Nanobody variants against a DUF6602 domain-containing protein

The target is a DUF6602 domain-containing protein from Alphaproteobacteria: MPNDHVLRRLEGIWAQLKSAHLAGAGLSTSSKGREREAFVDLFLKSVYPPIYRFGSGDVTDAAGHKSGQLDVVIEFPFGPSLPSVGSDQVRLYLAESVAAVVEVKSDLANQWSEVRRTASQLAPITRRFGAAMIMGNPPSNHVPLIAVGFKGWSSIETLARHVDDTPGVEAALVVESGLFASSTGTGNWRAGGVAALWAMICFTHFQLNALQSASTDPLQYLR

The starting nanobody, numbered sequentially along its chain, is: QVQLVESGGGMVQPGGSLRLSCAASGFTFSKYPMSWVRRAPGKGPEWVSDINDSFSSTYYADSVKGRFTISRDNAKNTLYLQMNSLKPEDTALYYCVKQDFRGFQTSHSWGQGTQVTVSS

Predicted complex (target, then binder):
Amino acid sequence: MPNDHVLRRLEGIWAQLKSAHLAGAGLSTSSKGREREAFVDLFLKSVYPPIYRFGSGDVTDAAGHKSGQLDVVIEFPFGPSLPSVGSDQVRLYLAESVAAVVEVKSDLANQWSEVRRTASQLAPITRRFGAAMIMGNPPSNHVPLIAVGFKGWSSIETLARHVDDTPGVEAALVVESGLFASSTGTGNWRAGGVAALWAMICFTHFQLNALQSASTDPLQYLR
Amino acid sequence: QVQLVESGGGMVQPGGSLRLSCAASGFTFSKYPMSWVRRAPGKGPEWVSDINDSFSSTYYADSVKGRFTISRDNAKNTLYLQMNSLKPEDTALYYCVKQDFRGFQTSHSWGQGTQVTVSS
């Protein structure tokens, strides 16, 4: 049976996210930055402990590939990343320290081509883990991409089809519609209503947990 | 108790137009997203168009963009699909769908469908 205390708290968070987007509607300047900040400040930071960093920047791998600028990087808190001079929030991320990348859009359906572009930028990036201690399934060698839209498709079937048809996208959330879908290859999750936020929280939690058991060797970046 | 009754289907020549209607009852129409889904002979369901409950945002399958227009009249509890420039490949049984997806199980409601046949 669903836990009513959890559901009531999620309803509050969901209402806050929807209100923040409506308050910014019609403003054109820096709207990408505004949606990113709302999702980070009102959702990610409110749910996960302060040790987690939700910054922006580029991801690189030991082979020298680089993604380009990313909206939100969910950083594994016990791995290194390199700051930009004068900024703690704009960083160069090592692929093995990235649990997921989140692309935040005002309307996911209208901006899906931008999501595809980010997926293609991440495609050559490879996470390379050391000799593993076998404690469950190892994390994927690819950096997961989660697409988030405040608006977007209103049917779970349509959202899920676009996720599965877009290589490199592991999951998507539409806040206003209350829809979450993960790809067939990442468990084929489907959640509606307030449960969509819970699914986003759990999906992200599992990406972070997968890194906690992995072995990493940052010396590979200088060899 | 949920009832969805489609109408407006029929036979039409290529290039013609039809307007489908769906009369809805037994639920608060304005609070639910709605869809048109078609099933062509020998094919699975295709989600043709969606309309959001909150902001009247609309979405279309690539195969119908620019030719079909979904709309709703919340005062009349009616969903519409305007179909222009019809092609033989648009021949299908068209369903009105009330989307109901909360939690981890879908409970969509479907109408009986209305047949659209495009042939010369």

All structures and outcomes here are computed predictions, and none has been confirmed by experiment.

Round 1 makes I51T in the binder's CDR2, where the isoleucine only grazes target S154. The variant is predicted to keep about the affinity of the starting design, which remains the current lead. Threonine also just brushes S154, and binder F55 picks up a contact with target K18. Position 51 probably contributes little directly with either side chain.

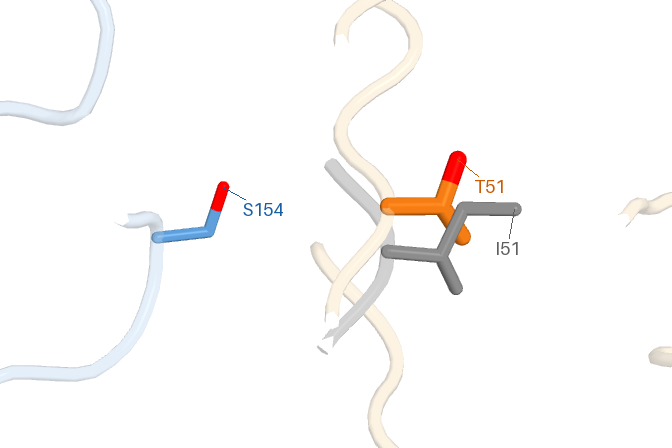
I51T beside target S154, with the old side chain in gray, the new one in orange and target residues in blue. Only one of the repeated predictions is pictured each time, with dashes for its possible hydrogen bonds; a bond that most other predictions lack is treated as absent in the text.

Round 2 tries N52D, at a CDR2 asparagine that rests against target S154. In the modelled complex this is a strongly affinity-reducing change, and it is dropped. No reliable binding arrangement emerges. Aspartate has nearly the shape of asparagine, so the added charge or the lost hydrogen-bond donor is the likely cause.

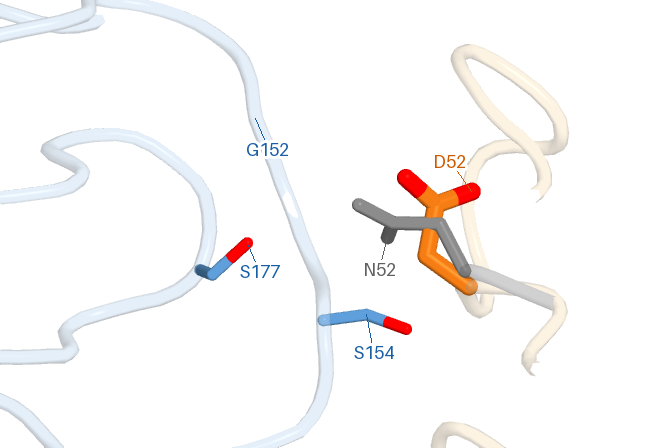
N52D laid onto the earlier pose, near target G152, S154 and S177.

Round 3 makes Q99E in CDR3, where the glutamine lies against target S155. With Q99E, the predicted complex seems more tightly bound, and the variant becomes the current lead. Glutamate keeps the S155 contact, although it sits near the like charge of target E157. Binder P33 takes over from N52 against target S154, binder W47 shifts from target E157 to W153 and T158, and binder D50 loses its hydrogen bond to target T158. These contacts do not clearly explain the gain.

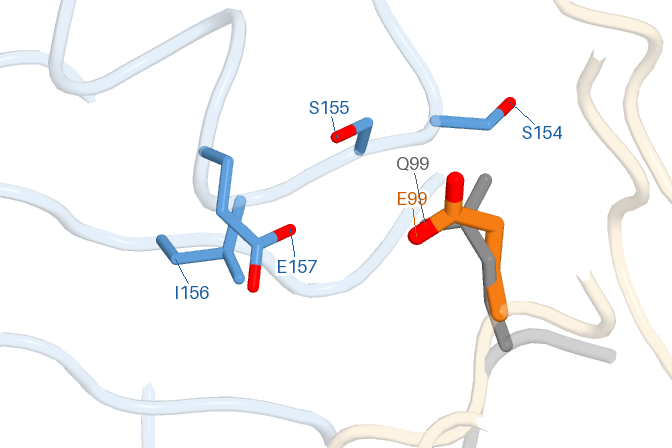
Q99E with target S154, S155, I156 and E157.

Round 4 tries G103T, at a CDR3 glycine whose backbone hydrogen-bonds to that of target G192. According to the prediction, G103T makes the binder far worse at holding the target, so glycine stays. The variant cannot be placed with confidence. A branched side chain may crowd the target or prevent a loop shape that glycine allows.

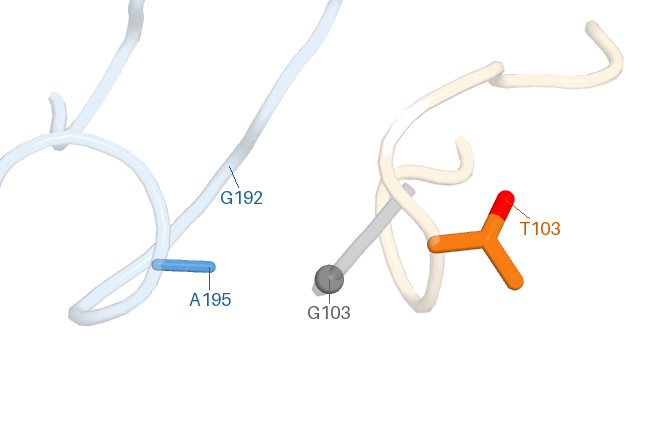
G103T near target G192 and A195.

Round 5 combines F55Y/T106V. Binder F55 in CDR2 has no consistent target contact, while T106 in CDR3 lightly touches target I156 and E157. With both applied, predicted binding is enhanced, and the pair joins the current lead. Y55 still finds no steady partner, but V106 settles against target I156 and R190. New hydrogen bonds link binder D50 and E99 to target S155, and binder S57 to target E176, while binder G103 loses its bond to target G192. Replacing a hydroxyl with a methyl plausibly suits I156 and the aliphatic stem of R190, though neither change is tested alone.

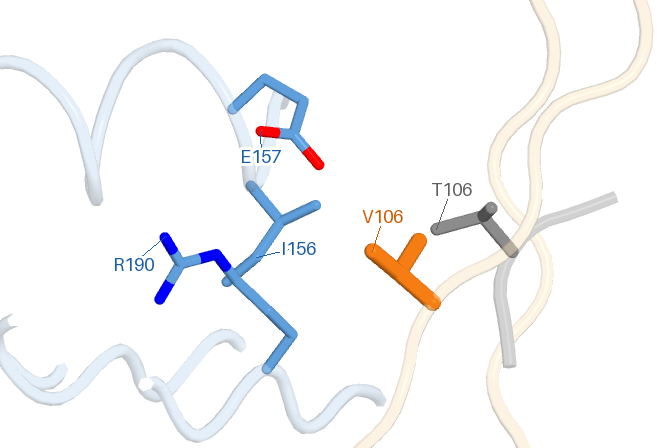
T106V with target I156, E157 and R190.

Round 6 makes Y59I in CDR2. The tyrosine lies across target D107, A109, G152 and W153, hydrogen-bonding to D107 and the G152 backbone. The change seems to hurt predicted binding badly and is set aside. No dependable complex is modelled, probably because isoleucine has neither the broad ring to cover this patch nor the hydroxyl to bond with it.

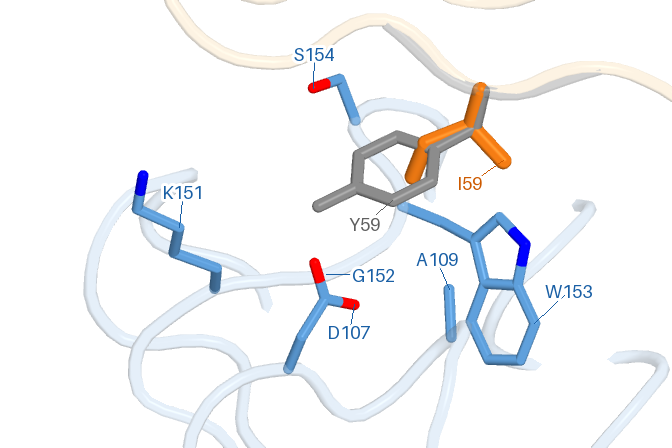
Y59I laid onto the earlier pose, with target D107, A109, G152 and W153 among its neighbours.

Round 7 tries D50V, at a CDR2 aspartate that contacts target S154 and S155 and hydrogen-bonds to their backbone. The variant is expected to lose much of its affinity, and the current lead stands. Its position on the target is uncertain. Valine's side chain cannot accept hydrogen bonds, so it likely leaves this polar loop without a partner.

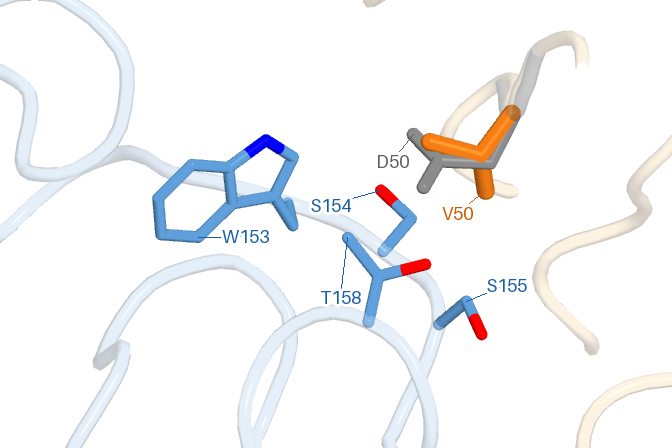
D50V laid onto the earlier pose, beside target W153, S154, S155 and T158.

Round 8 makes N52R, where the asparagine now hydrogen-bonds to target E176. For the computed complex this is a sharply affinity-reducing change, so asparagine is kept. The prediction settles on no trustworthy arrangement. Arginine could in principle pair with E176, but it may be too long for the available space.

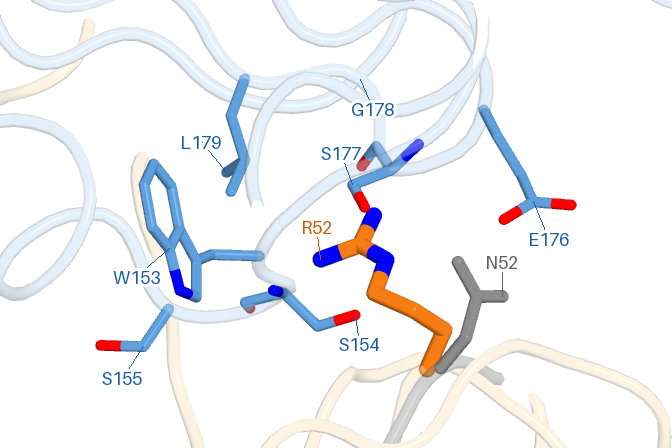
N52R laid onto the earlier pose, near target W153 to S155 and E176 to L179.

Round 9 applies E99Q, restoring the starting residue. The glutamate at this point contacts target S155 and I156, with hydrogen bonds to S155 and the I156 backbone. With E99Q, the modelled complex seems much more loosely bound, and glutamate stays. Glutamine touches S155 but makes neither bond. Binder D50 loses its bonds to the target backbone and binder P33 leaves target S154, although binder W47, G103 and F104 gain contacts. A carboxylate, with two accepting oxygens, probably fits this loop's donors better than an amide does, in agreement with round 3.

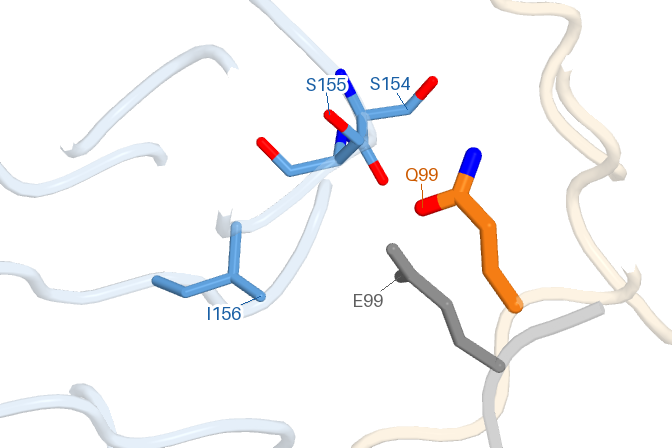
E99Q with target S154, S155 and I156, the earlier binder laid onto the new pose.

Round 10 tries H108K, at a CDR3 histidine that leans on target E157 and hydrogen-bonds to it. The prediction has H108K making the binder far worse at holding the target, and it is not kept. No convincing complex results. Lysine would complement the charge of E157, which suggests that the ring's shape and bonding geometry matter more than positive charge alone.

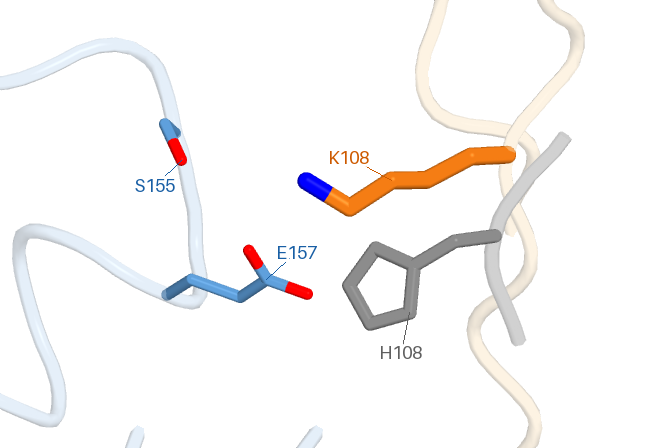
H108K beside target S155 and E157.

Round 11 makes S57F in CDR2, where the serine hydrogen-bonds to target E176. With S57F applied, binding is predicted to be enhanced, and this variant becomes the current lead. Phenylalanine gives up that bond and lies against target A109, G152 and W153. Nearby, binder W47 gains a hydrogen bond to target S155, binder Y59 reaches target T158, and binder D50 trades its bonds to the target backbone for one to T158. The surface buried by a second ring on this patch likely outweighs the lost polar contact.

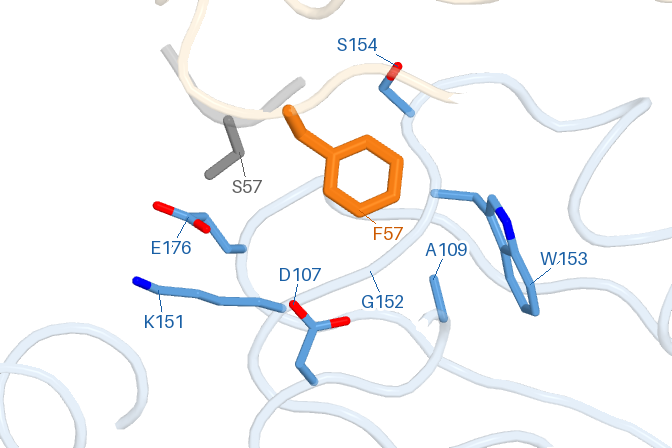
S57F with nearby target residues, including A109, G152, W153 and E176.

Round 12 tries F101W, at a CDR3 phenylalanine nestled among target I156, L179, A191 and G192. The change seems to do great harm to computed binding, so phenylalanine remains. The variant has no reliable placement. This largely nonpolar site probably fits a single ring and lacks room for the larger indole.

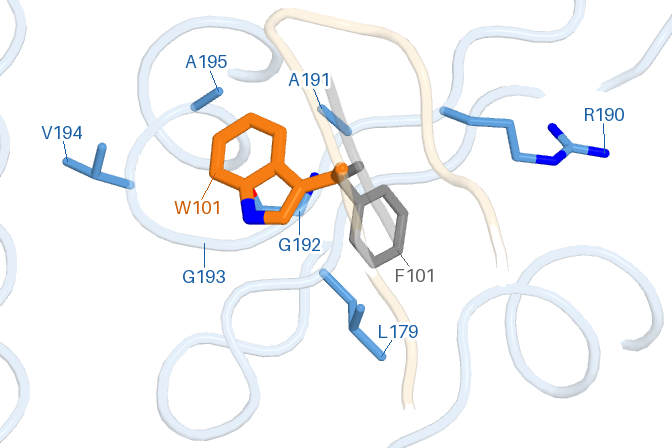
F101W near target L179 and R190 to A195.

Round 13 makes D50N, where the aspartate now touches target S155 and hydrogen-bonds to target T158. The variant is predicted to lose a great deal of affinity and is dropped. Its binding arrangement is unresolved. Asparagine preserves size and polarity, so this result and D50V together suggest that the carboxylate itself is needed.

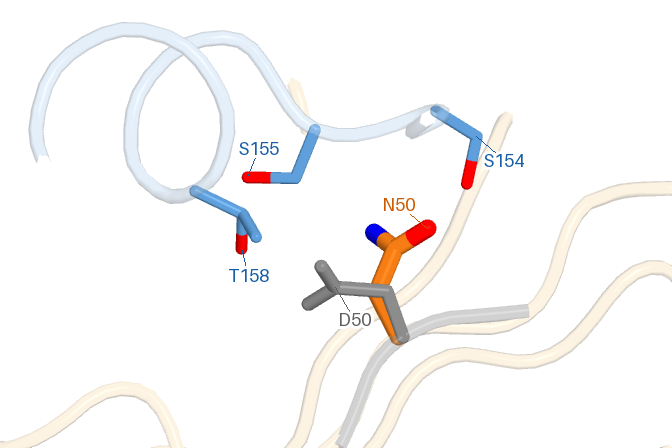
D50N laid onto the earlier pose, beside target S154, S155 and T158.

Round 14 combines N52D/G103N. In the current lead, binder N52 only skims target S154, and binder G103 has marginal contact with target R190, A191 and A195. In the modelled complex the pair is strongly affinity-reducing, and neither change is carried forward. No confident structure is available to divide the blame. N52D and a different replacement of G103 each fare badly alone in earlier rounds, so either position could be responsible.

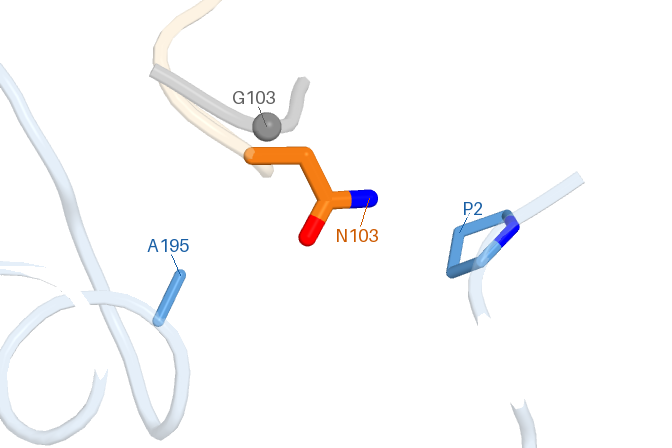
G103N with target P2 and A195.

Round 15 combines Y55G/T58A, at two CDR2 positions without lasting target contacts. With these changes, the predicted complex seems more tightly bound, and both are kept. Neither new residue steadily engages the target. Binder D50 gains contact with target W153 and S154 and bonds to the S154 backbone in place of T158, while binder F57 leaves target G152 and binder Y59 leaves target T158. Smaller residues may let CDR2 settle differently, but the contacts do not establish this or single out either change.

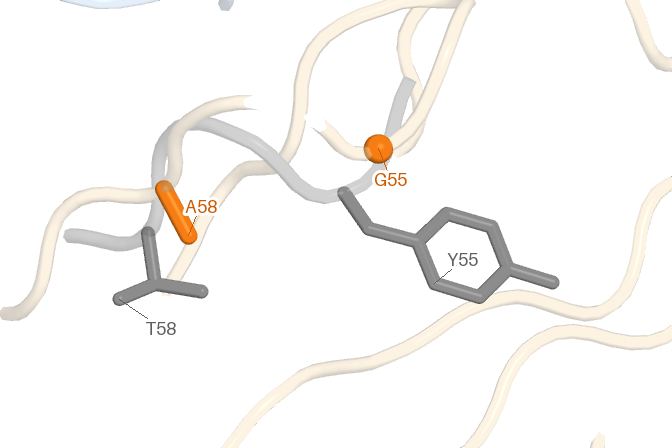
Y55G/T58A, with no target residue close enough to be drawn.

The best design overall carries F55G/S57F/T58A/Q99E/T106V relative to the start. It has a confidently modelled interface and is predicted to bind far better than the starting nanobody. Its sequence is: QVQLVESGGGMVQPGGSLRLSCAASGFTFSKYPMSWVRRAPGKGPEWVSDINDSGSFAYYADSVKGRFTISRDNAKNTLYLQMNSLKPEDTALYYCVKEDFRGFQVSHSWGQGTQVTVSS

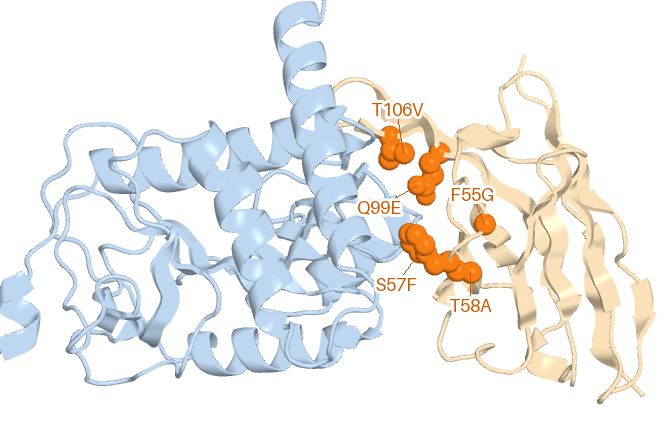
The whole final complex, with the target in pale blue, the binder in pale orange and the side chains that differ from the start as orange spheres.

The predictions favor a binder that meets target residues 153 to 157 with well-placed hydrogen-bonding groups. That means carboxylates at binder positions 50 and 99, where even the matching amides fall short, and histidine at 108 against target E157. Binder P33, W47 and N52 support this polar centre.

On one flank they favor aromatic rings, with binder Y59 bonding to target D107 and G152, and binder F57 ending up against target K151. On the other they favor closely fitting nonpolar side chains: binder F101 against target I156, L179 and R190 to G192, and binder F104 against target W189, A191, W198 and A199. The backbones of binder F104 and Q105 also pair with that of target R190. Valine at binder position 106 and small residues at 55 and 58 belong to the favored design, though their support comes only from paired changes.

In the binder, the predictions argue against removing either carboxylate, replacing Y59 with isoleucine, enlarging F101 or giving G103 a bulky side chain. They also disfavor aspartate or arginine at 52 and lysine at 108, so a nearby acidic target residue is not reason enough to add a positive charge.